# Mutating an antibody Fv against a DUF2853 family protein

The starting design was an antibody Fv modelled against a DUF2853 family protein from Hyphomicrobiales. All structures and outcomes described here came from computation, and none from experiment.

Target sequence: MSYPTYDLEKCLADIERFDSHPDRGAVERLTHYLLPTIQNHDAQFVATSEEQEVTYVEEKWAQDRLGASASAAHEAVAHVARQMKDTHNKSRITFYYLVAKKLGKLGAIPG

Starting design: VH: QVQLQESGPGLVKPSETLSLTCTVSGYSISSSAYWNWIRQPFGKGLEWMGYISSKGSTNFNPSLKNRVTISRDTSKNQFSLKLSSVTAADTAVYYCARQGKGQVLDYWGQGTTVTVSS VL: DIQMTQSPSSLSASVGDRVTITCRASQDIYDDLNWYQQKPGKAPKLLIYYARRLHSGVPSRFSGSGSGTDYTFTISSLQPEDIATYFCQQNRGFPYTFGGGTKLEIK

Modelled complex:
């Protein structure tokens, strides 16, 4: 099984709805980091109403990968959920990018 | 006190459809979790078969070549597995499991043995 | 598929010994690595997630470590009730995959 190449320009365009000057290098690394995860259509989106999805973003992404405290992780994820409140399908790439940006951790994005 | 229990026929003939149901108690299958099927052939390792989300979206192991269907019945708090066109290679213990916090399989049923034999 | 290679396949140790089991992933899984215990005749039980976090109620003698492609599970002081088969599992990519297991026996 091989992972599909992700359309970087489409990702940047979606992020631009929330960040007028997206960090292209960070987005590129993030797409590589998330590529195995987003193989399923639903895994391409963050369901902010689902506790296990929110907890995974807080604990795994914000805390463990980006080095945030539990309280900062919680606040950043809640902030981004509100920021994207009117978006029905919240792209996982965009959500993760905006959490990293809120935490000041775009440079720490693996990939 | 989340509990999962598999049920269904223990013997299935080759070429037929294996059908199992997982009954969940102590937690609503419509709540935040994904509902998984995993199998273990005797003396062998575990194989993830797929899941159904709390919203009804599915994800299946491509190795099963579209033979697998996972569905749910929220009124009975149950989710189910169908595996079509079975062969002896499908003989295994079948487990249902909840994918909860951390995206990990935190509660498992006791397992049910299904033998494929004529 | 992300392949999980687990070693050793079996292990015999005495009560009180330090026990170490390893898993190698075929690619970086970014700490999306879980450890399960399966006692004879029973379903697997989650012990460790995110490579090193203990699941609620799991004794502190169990621990996990590693990063990238190489991960280690440790029992600091083996107890009689730890007789089981241990499995690693990755949830980084689909399909989810398991290591082949390590059967642990008390000698």
């Amino acid at each position: 099984m091989s992972y599909p190449t992700y359309d970087l320009e489409k990702c940047l365009a979606d992020i631009e709805r929330f960040d007028s000057h997206p960090d292209r290098g960070a987005v590129e690394r993030l797409t590589h980091y998330l590529l195995p995860t987003i193989q399923n259509h639903d895994a391409q989106f963050v369901a902010t109403s689902e506790e296990q999805e929110v907890t995974y973003v807080e604990e795994k992404w914000a805390q463990d990968r980006l080095g945030a405290s539990a309280s900062a992780a919680h606040e950043a994820v809640a902030h981004v959920a509100r920021q994207m409140k009117d978006t029905h399908n919240k792209s996982r790439i965009t959500f993760y990018y905006l959490v990293a940006k809120k935490l000041g951790k775009l440079g720490a994005i693996p990939g | 006190q989340v509990q999962l229990q598999e049920s269904g026929p223990g013997l299935v003939k080759p070429s037929e459809t294996l059908s199992l149901t997982c009954t969940v108690s102590g937690y609503s299958i419509s709540s935040s979790a994904y509902w998984n099927w995993i199998r273990q052939p005797f003396g062998k390792g575990l194989e993830w078969m797929g899941y159904i989300s709390s919203k009804g979206s599915t994800n299946f192991n491509p190795s099963l070549k579209n033979r697998v269907t996972i569905s749910r019945d929220t009124s009975k708090n149950q989710f189910s597995l169908k595996l079509s066109s079975v062969t002896a290679a499908d003989t295994a213990v079948y487990y249902c499991a909840r994918q909860g916090k951390g995206q990990v399989l935190d509660y498992w049923g006791q397992g049910t043995t299904v033998t494929v034999s004529s | 598929d992300i392949q999980m290679t687990q070693s050793p396949s079996s292990l015999s140790a005495s009560v009180g010994d330090r026990v170490t089991i390893t898993c190698r992933a075929s690619q970086d899984i970014y700490d999306d690595l879980n450890w399960y215990q399966q006692k004879p005749g029973k379903a697997p039980k989650l012990l460790i997630y995110y490579a090193r976090r203990l699941h609620s109620g799991v004794p502190s003698r169990f621990s996990g470590s590693g990063s990238g492609t190489d991960y280690t599970f440790t029992i600091s002081s083996l107890q009689p009730e730890d007789i089981a088969t241990y499995f690693c599992q990755q949830n980084r990519g689909f399909p989810y995959t398991f290591g082949g297991g390590t059967k642990l026996e008390i000698k």

HC and LC mark the binder's heavy and light chains, each numbered sequentially rather than by an antibody scheme.

The HC sat against an acidic loop and the start of the following helix. Its CDR1 and CDR2 reached target N40, D42 and E50 through E53, while its CDR3 rested on target T55 and Y56. The LC covered the helical surface around target Y33, T37 and Y56 and the charged residues E59, K60, D64 and R65. Each round started from the best design so far, called the baseline, and was compared with it.

## LC CDR3 and the loops facing acidic residues

Round 1 made LC P95A, which ranked level with the baseline and was not kept. Neither proline nor alanine made a lasting target contact from this CDR3 position. Neighbouring LC F94 gained packing against target Q39, to no evident benefit.

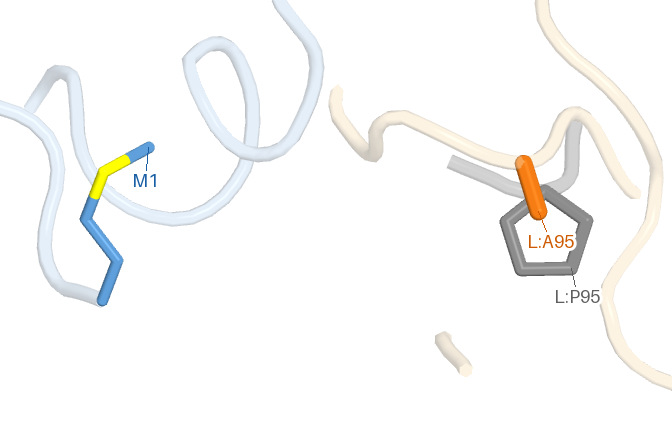
LC P95A with target M1, showing the old side chain in gray, the new one in orange and the target in blue. In every panel, a dashed line is a polar contact in that particular model; the text follows the consensus of the predictions, so the two can differ.

In round 2, HC S32L ranked far lower and was dropped. This CDR1 serine had nestled against target E50 and E51, hydrogen bonding to E50 and to the backbone of E51. The leucine variant could not be placed reliably on the target. A larger, nonpolar side chain probably suited this close, acidic spot poorly.

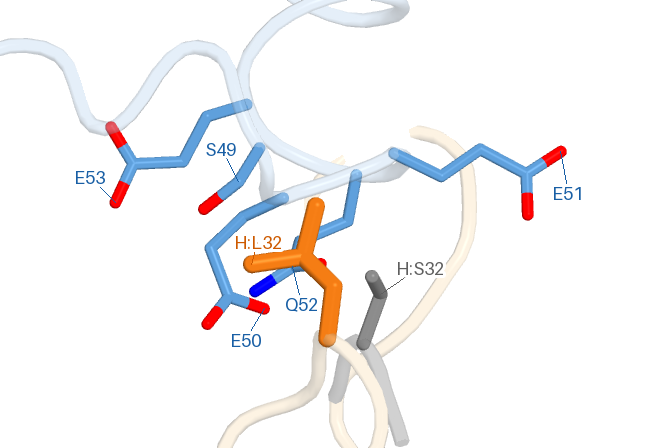
HC S32L laid onto the earlier design's pose, with target S49 through E53.

Round 3 introduced LC Y50R, which outperformed the baseline in silico and was carried forward. The CDR2 tyrosine had lain against target Y56, E59 and K60, with a hydrogen bond to E59. Arginine instead formed salt bridges with target E59 and D64. Elsewhere, LC F94 gained a backbone-to-backbone hydrogen bond with target P36, LC D32 lost its contacts with target Y56, and LC R92 no longer sat near the like charge of target K60. Pairing a positive side chain with the helix's carboxylates apparently outweighed the lost packing.

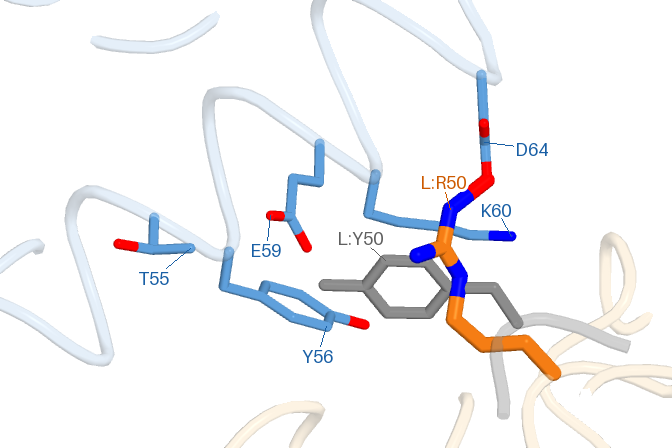
LC Y50R with target Y56, E59, K60 and D64.

HC Y34S, in round 4, ranked lower and was set aside. The CDR1 tyrosine had hydrogen bonded to target E53, whereas serine found no stable partner. Hydrogen bonds from HC S32 to target E50, HC Y51 to target D42 and the LC Y30 backbone to target K60 also disappeared. These scattered losses suggested that the ring's bulk helped to seat the Fv.

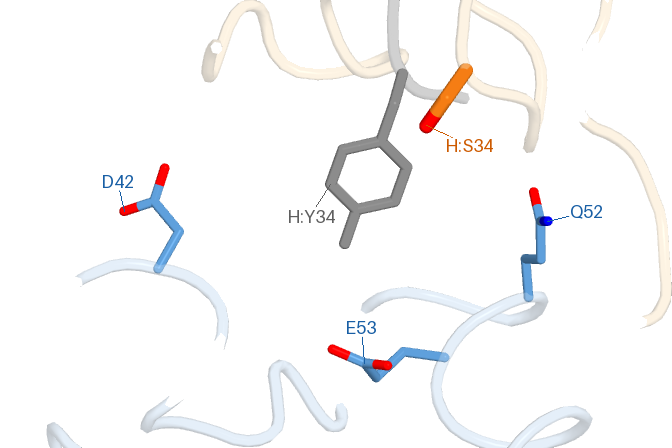
HC Y34S with target D42, Q52 and E53.

## HC CDR3 and the LC face

Round 5 combined HC Q103Y with LC Y30Q, and the pair underperformed by a wide margin in silico. In HC CDR3, glutamine had rested on target Y56; tyrosine also reached I38, Q52 and E53, hydrogen bonding to the last. In LC CDR1, glutamine kept contact with target Y33 and K60 but gave up the ring's packing against R65 and P110. The Fv shifted, gaining a salt bridge from HC K101 to target E51 while losing HC contacts with target D42 and the bond from HC Y34 to target E53. Neither mutation could be blamed separately, and neither was kept.

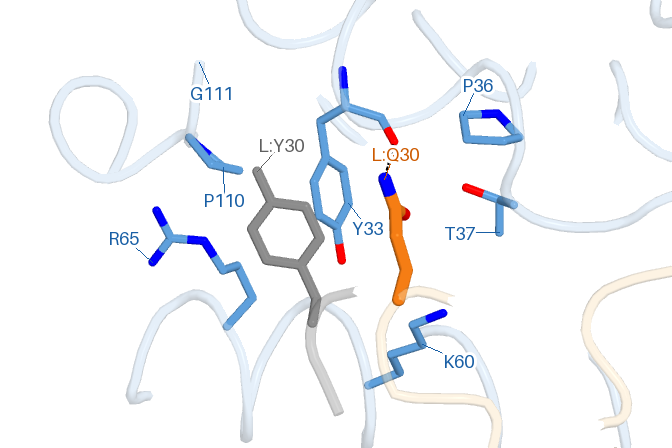
LC Y30Q with target Y33, K60, R65 and P110.

With LC Y49R in round 6, the ranking hardly moved, so the baseline stood. This framework position had no persistent target contact as either residue. The pose nevertheless changed: HC Y34 met target Y56 and HC S53 engaged target Q52, while HC bonds to target E50 and D42 were lost. The gains and losses seemed to cancel.

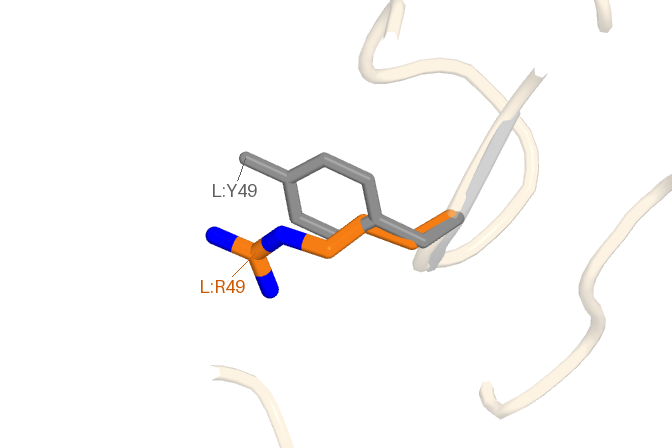
LC Y49R, with the old binder laid onto the new pose and no target residue close enough to draw.

Round 7 tested LC Y30V, which ranked far below the baseline and was discarded. Tyrosine had spanned target Y33, R65 and P110, and with valine no dependable pose emerged. Valine is hydrophobic too, but it was probably too short to replace a broad ring bridging separate segments of the target.

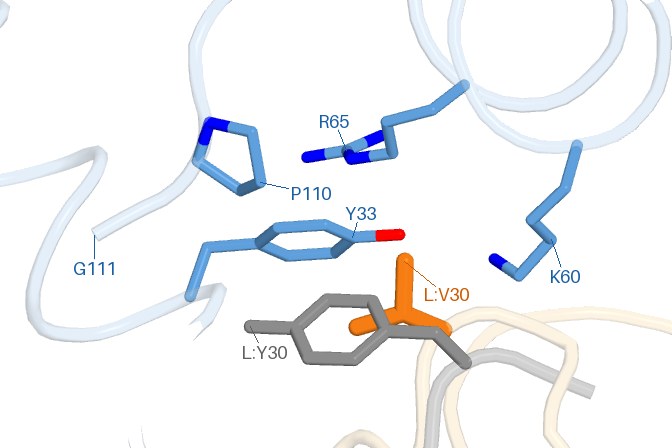
LC Y30V with target Y33, K60, R65 and P110.

In round 8, LC R92L ranked higher and became part of the baseline. The CDR3 arginine had lain against target Y33 and hydrogen bonded to its side chain and backbone. Leucine gave up those bonds, packed against both Y33 and P36, and preserved the position's backbone hydrogen bond to target T37. The pose shifted, with HC Y34 and S53 gaining the same contacts as in round 6 and the same bonds to target E50 and D42 breaking. Because that exchange had brought no benefit earlier, the likelier cause was leucine's nonpolar fit against the tyrosine and proline rings.

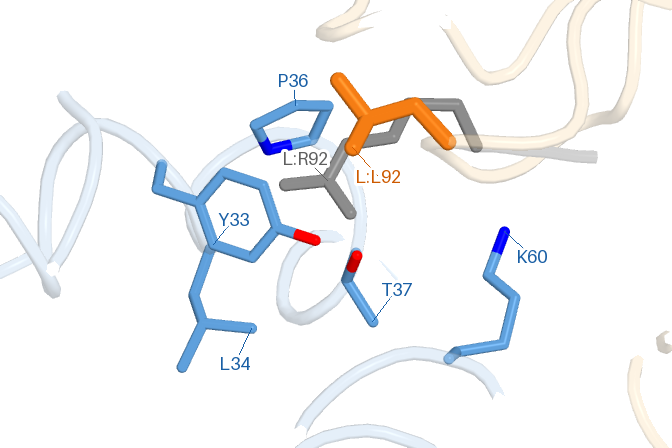
LC R92L with target Y33, P36 and T37.

HC Q103W underperformed in silico in round 9 and was not retained. In the current baseline, glutamine touched target Y56 and K60 and hydrogen bonded to E59. Tryptophan kept only the Y56 contact. The Fv moved as well, gaining hydrogen bonds to target E50 and D42 but separating HC Y34 from target Y56 and HC S53 from target Q52. A slim polar side chain appeared to fit this helix better than a bulky aromatic one, which was also consistent with round 5.

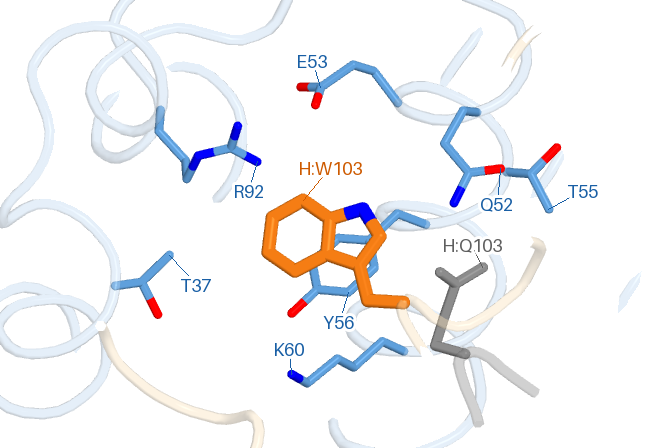
HC Q103W with target Q52, T55, Y56 and K60.

Round 10 made LC Y30G, and the variant ranked far lower, leaving the baseline unchanged. Glycine removed the side chain that had covered target Y33, R65 and P110, and the placement of the Fv became uncertain. Added loop flexibility may have contributed, but the similar result with valine pointed to the missing ring.

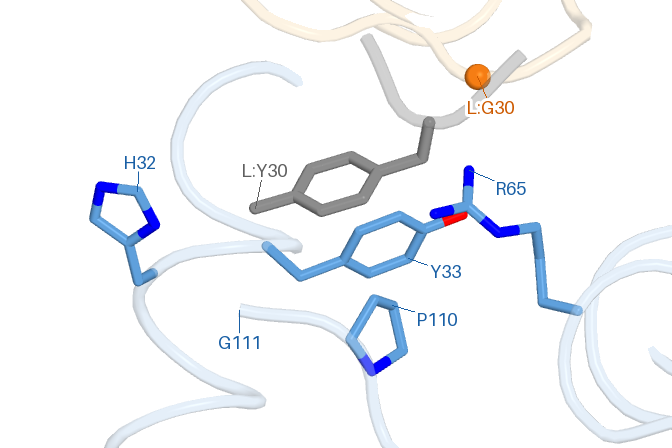
LC Y30G with target Y33, R65 and P110.

## The CDR1 loops, HC CDR2 and LC CDR3

In round 11, HC N59T heavily underperformed in silico and was rejected. The CDR2 asparagine had hydrogen bonded to target N40, whereas threonine only rested against it. HC S53 also lost its hydrogen bond to target Q52, and HC Q103 its packing against target K60. Threonine's hydroxyl sits closer to the backbone than asparagine's amide, so it probably could not reproduce the bonding geometry.

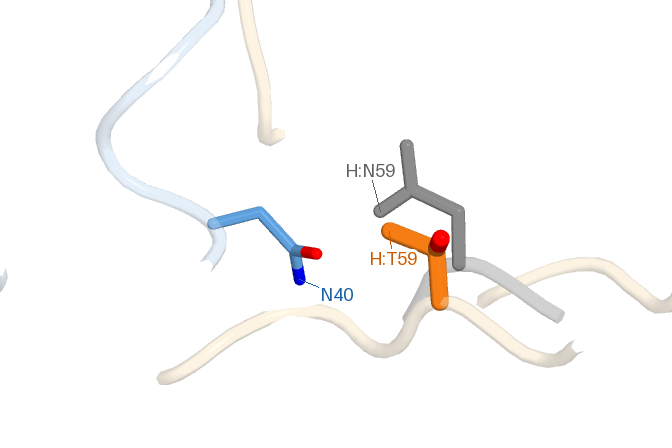
HC N59T with target N40.

Round 12, LC N91Q, ended roughly even with the baseline and was not adopted. Both residues hydrogen bonded to target K60 through their own backbone, which plausibly explained why a longer side chain mattered little at this CDR3 position.

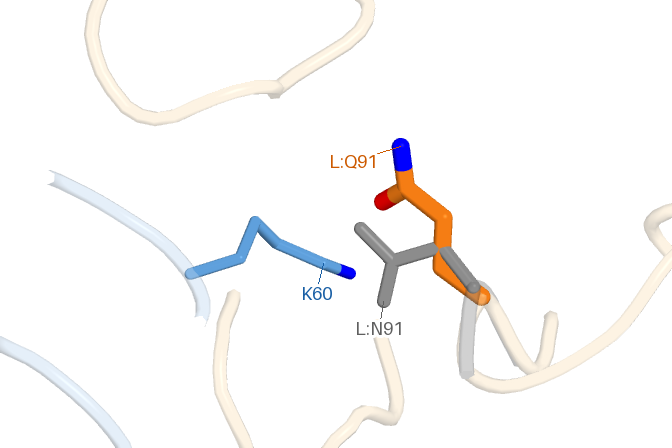
LC N91Q with target K60.

HC Y34L and LC D32E came together in round 13 and ranked far lower. HC Y34 had packed against target Q52 and Y56 and hydrogen bonded to E53 and the Q52 backbone, while LC D32 had formed a salt bridge with target K60. The variant gave no trustworthy pose for comparison. Leucine removed an aromatic ring, and glutamate kept the charge but lengthened its reach. Either CDR1 mutation could have been responsible, and both were dropped.

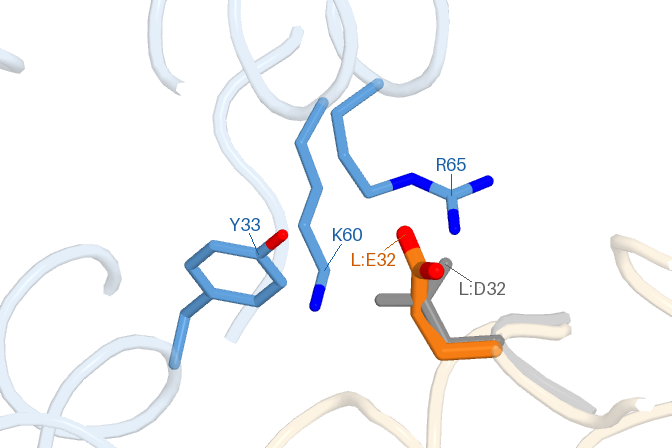
LC D32E with target Y33, K60 and R65.

Round 14 brought LC G93K, which underperformed sharply in silico and went no further. The CDR3 glycine had only grazed target P36 and T37, yet the lysine variant had no convincing position on the target. So light a contact did not explain the result. There may have been no room for a side chain, or the loop may have needed a backbone shape that glycine allows.

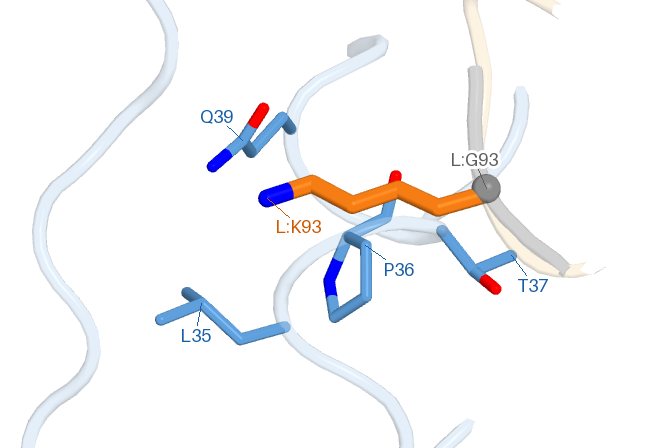
LC G93K laid onto the earlier design's pose, with target L35, P36, T37 and Q39.

In round 15, HC T58P with LC Y30R ranked far below the baseline, and neither was kept. By then HC T58 only brushed target D42, while LC Y30 still lay across target Y33, R65 and P110. The variant's pose could not be resolved with confidence. Arginine may have been repelled by target R65, and proline may have distorted HC CDR2, but their effects could not be separated.

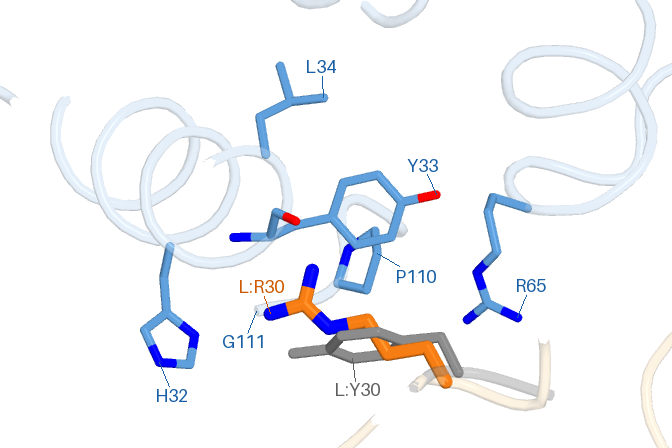
LC Y30R laid onto the earlier design's pose, with target Y33, R65 and P110.

## The HC loops around target Q52

Round 16 paired HC Y34F with HC S53G; the variant outperformed the baseline in silico, and both mutations were carried forward. Phenylalanine lost the tyrosine's hydrogen bonds but packed against target Q52, E53 and Y56. Serine had bonded to and packed against target Q52, whereas glycine merely skimmed E50 and Q52. HC S32 also lost its packing against target Q52. These changes were mostly losses and did not readily explain the gain, nor could either mutation take the credit alone. They did suggest that the tyrosine's hydroxyl was dispensable in this combination.

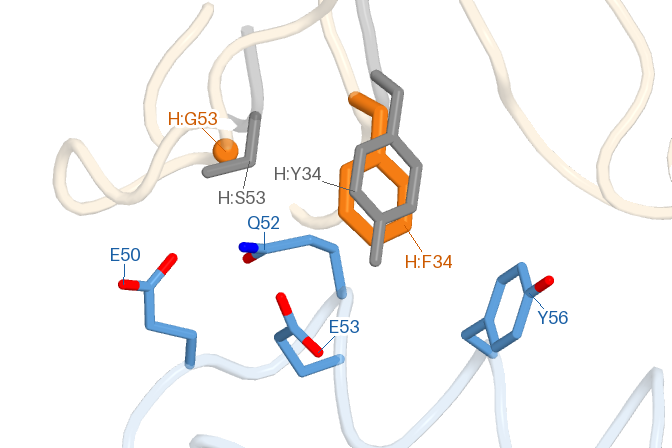
HC Y34F and HC S53G with target E50, Q52, E53 and Y56.

HC K55Y, in round 17, left the ranking about where it was and was not taken up. The CDR2 lysine had hydrogen bonded to the backbone of target S49 and leaned on E50. Tyrosine spread across target E50, E51 and Q52, and its backbone hydrogen bonded to Q52. One set of contacts appeared to substitute for the other.

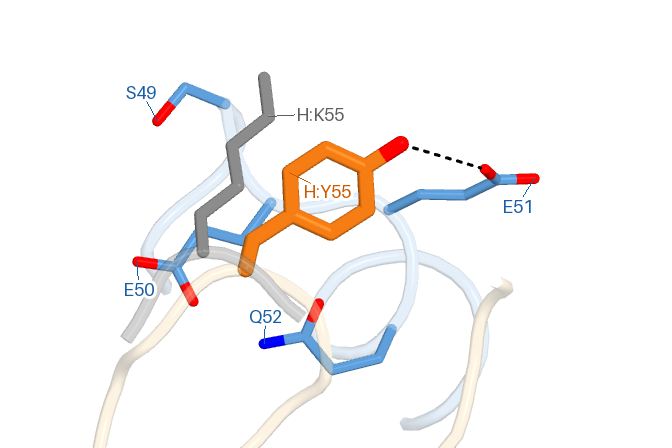
HC K55Y with target S49, E50, E51 and Q52.

## The whole interface

The best design came from round 16 and ranked far higher than the start. It carried HC Y34F, HC S53G, LC Y50R and LC R92L, and its interface was predicted with confidence.

Final design: VH: QVQLQESGPGLVKPSETLSLTCTVSGYSISSSAFWNWIRQPFGKGLEWMGYIGSKGSTNFNPSLKNRVTISRDTSKNQFSLKLSSVTAADTAVYYCARQGKGQVLDYWGQGTTVTVSS VL: DIQMTQSPSSLSASVGDRVTITCRASQDIYDDLNWYQQKPGKAPKLLIYRARRLHSGVPSRFSGSGSGTDYTFTISSLQPEDIATYFCQQNLGFPYTFGGGTKLEIK

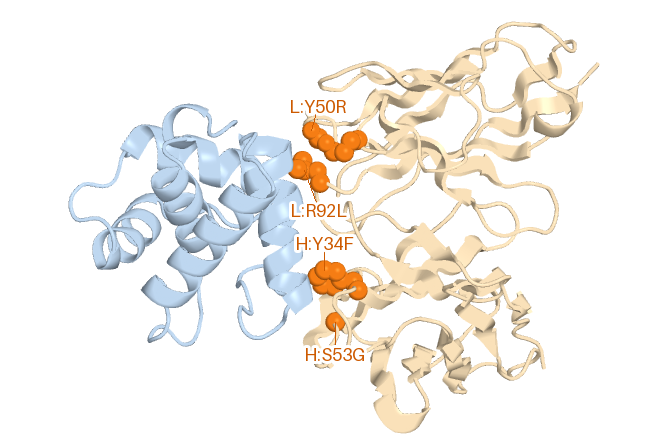
The final complex, with the target in pale blue, the binder in pale orange and the side chains that differ from the start as orange spheres.

On the LC, the predictions favored a tyrosine at position 30 across target Y33, R65 and P110, and a nonpolar leucine at 92 against target Y33 and P36. They also favored glycine at LC 93, next to the backbone bonds that LC L92 and F94 made with target P36, T37 and Q39. The charged helix was best met by opposite charges, with LC R50 and R53 ending up paired with target D64, and LC D32 with target K60.

On the HC, the predictions favored a small serine at 32 beside target E51 and an aromatic ring at 34 against target Q52, E53 and Y56, best as phenylalanine together with glycine at 53. Amide side chains were preferred at HC 59, facing target N40, and at HC 103, facing target Y56, E59 and K60.

The mutations to avoid, for predicted binding, were those that removed the ring at LC 30 or HC 34, added bulk at HC 32, HC 103 or LC 93, or replaced the amide at HC 59 with threonine. LC 49, 91 and 95 and HC 55 each tolerated the substitution tried, without gaining from it.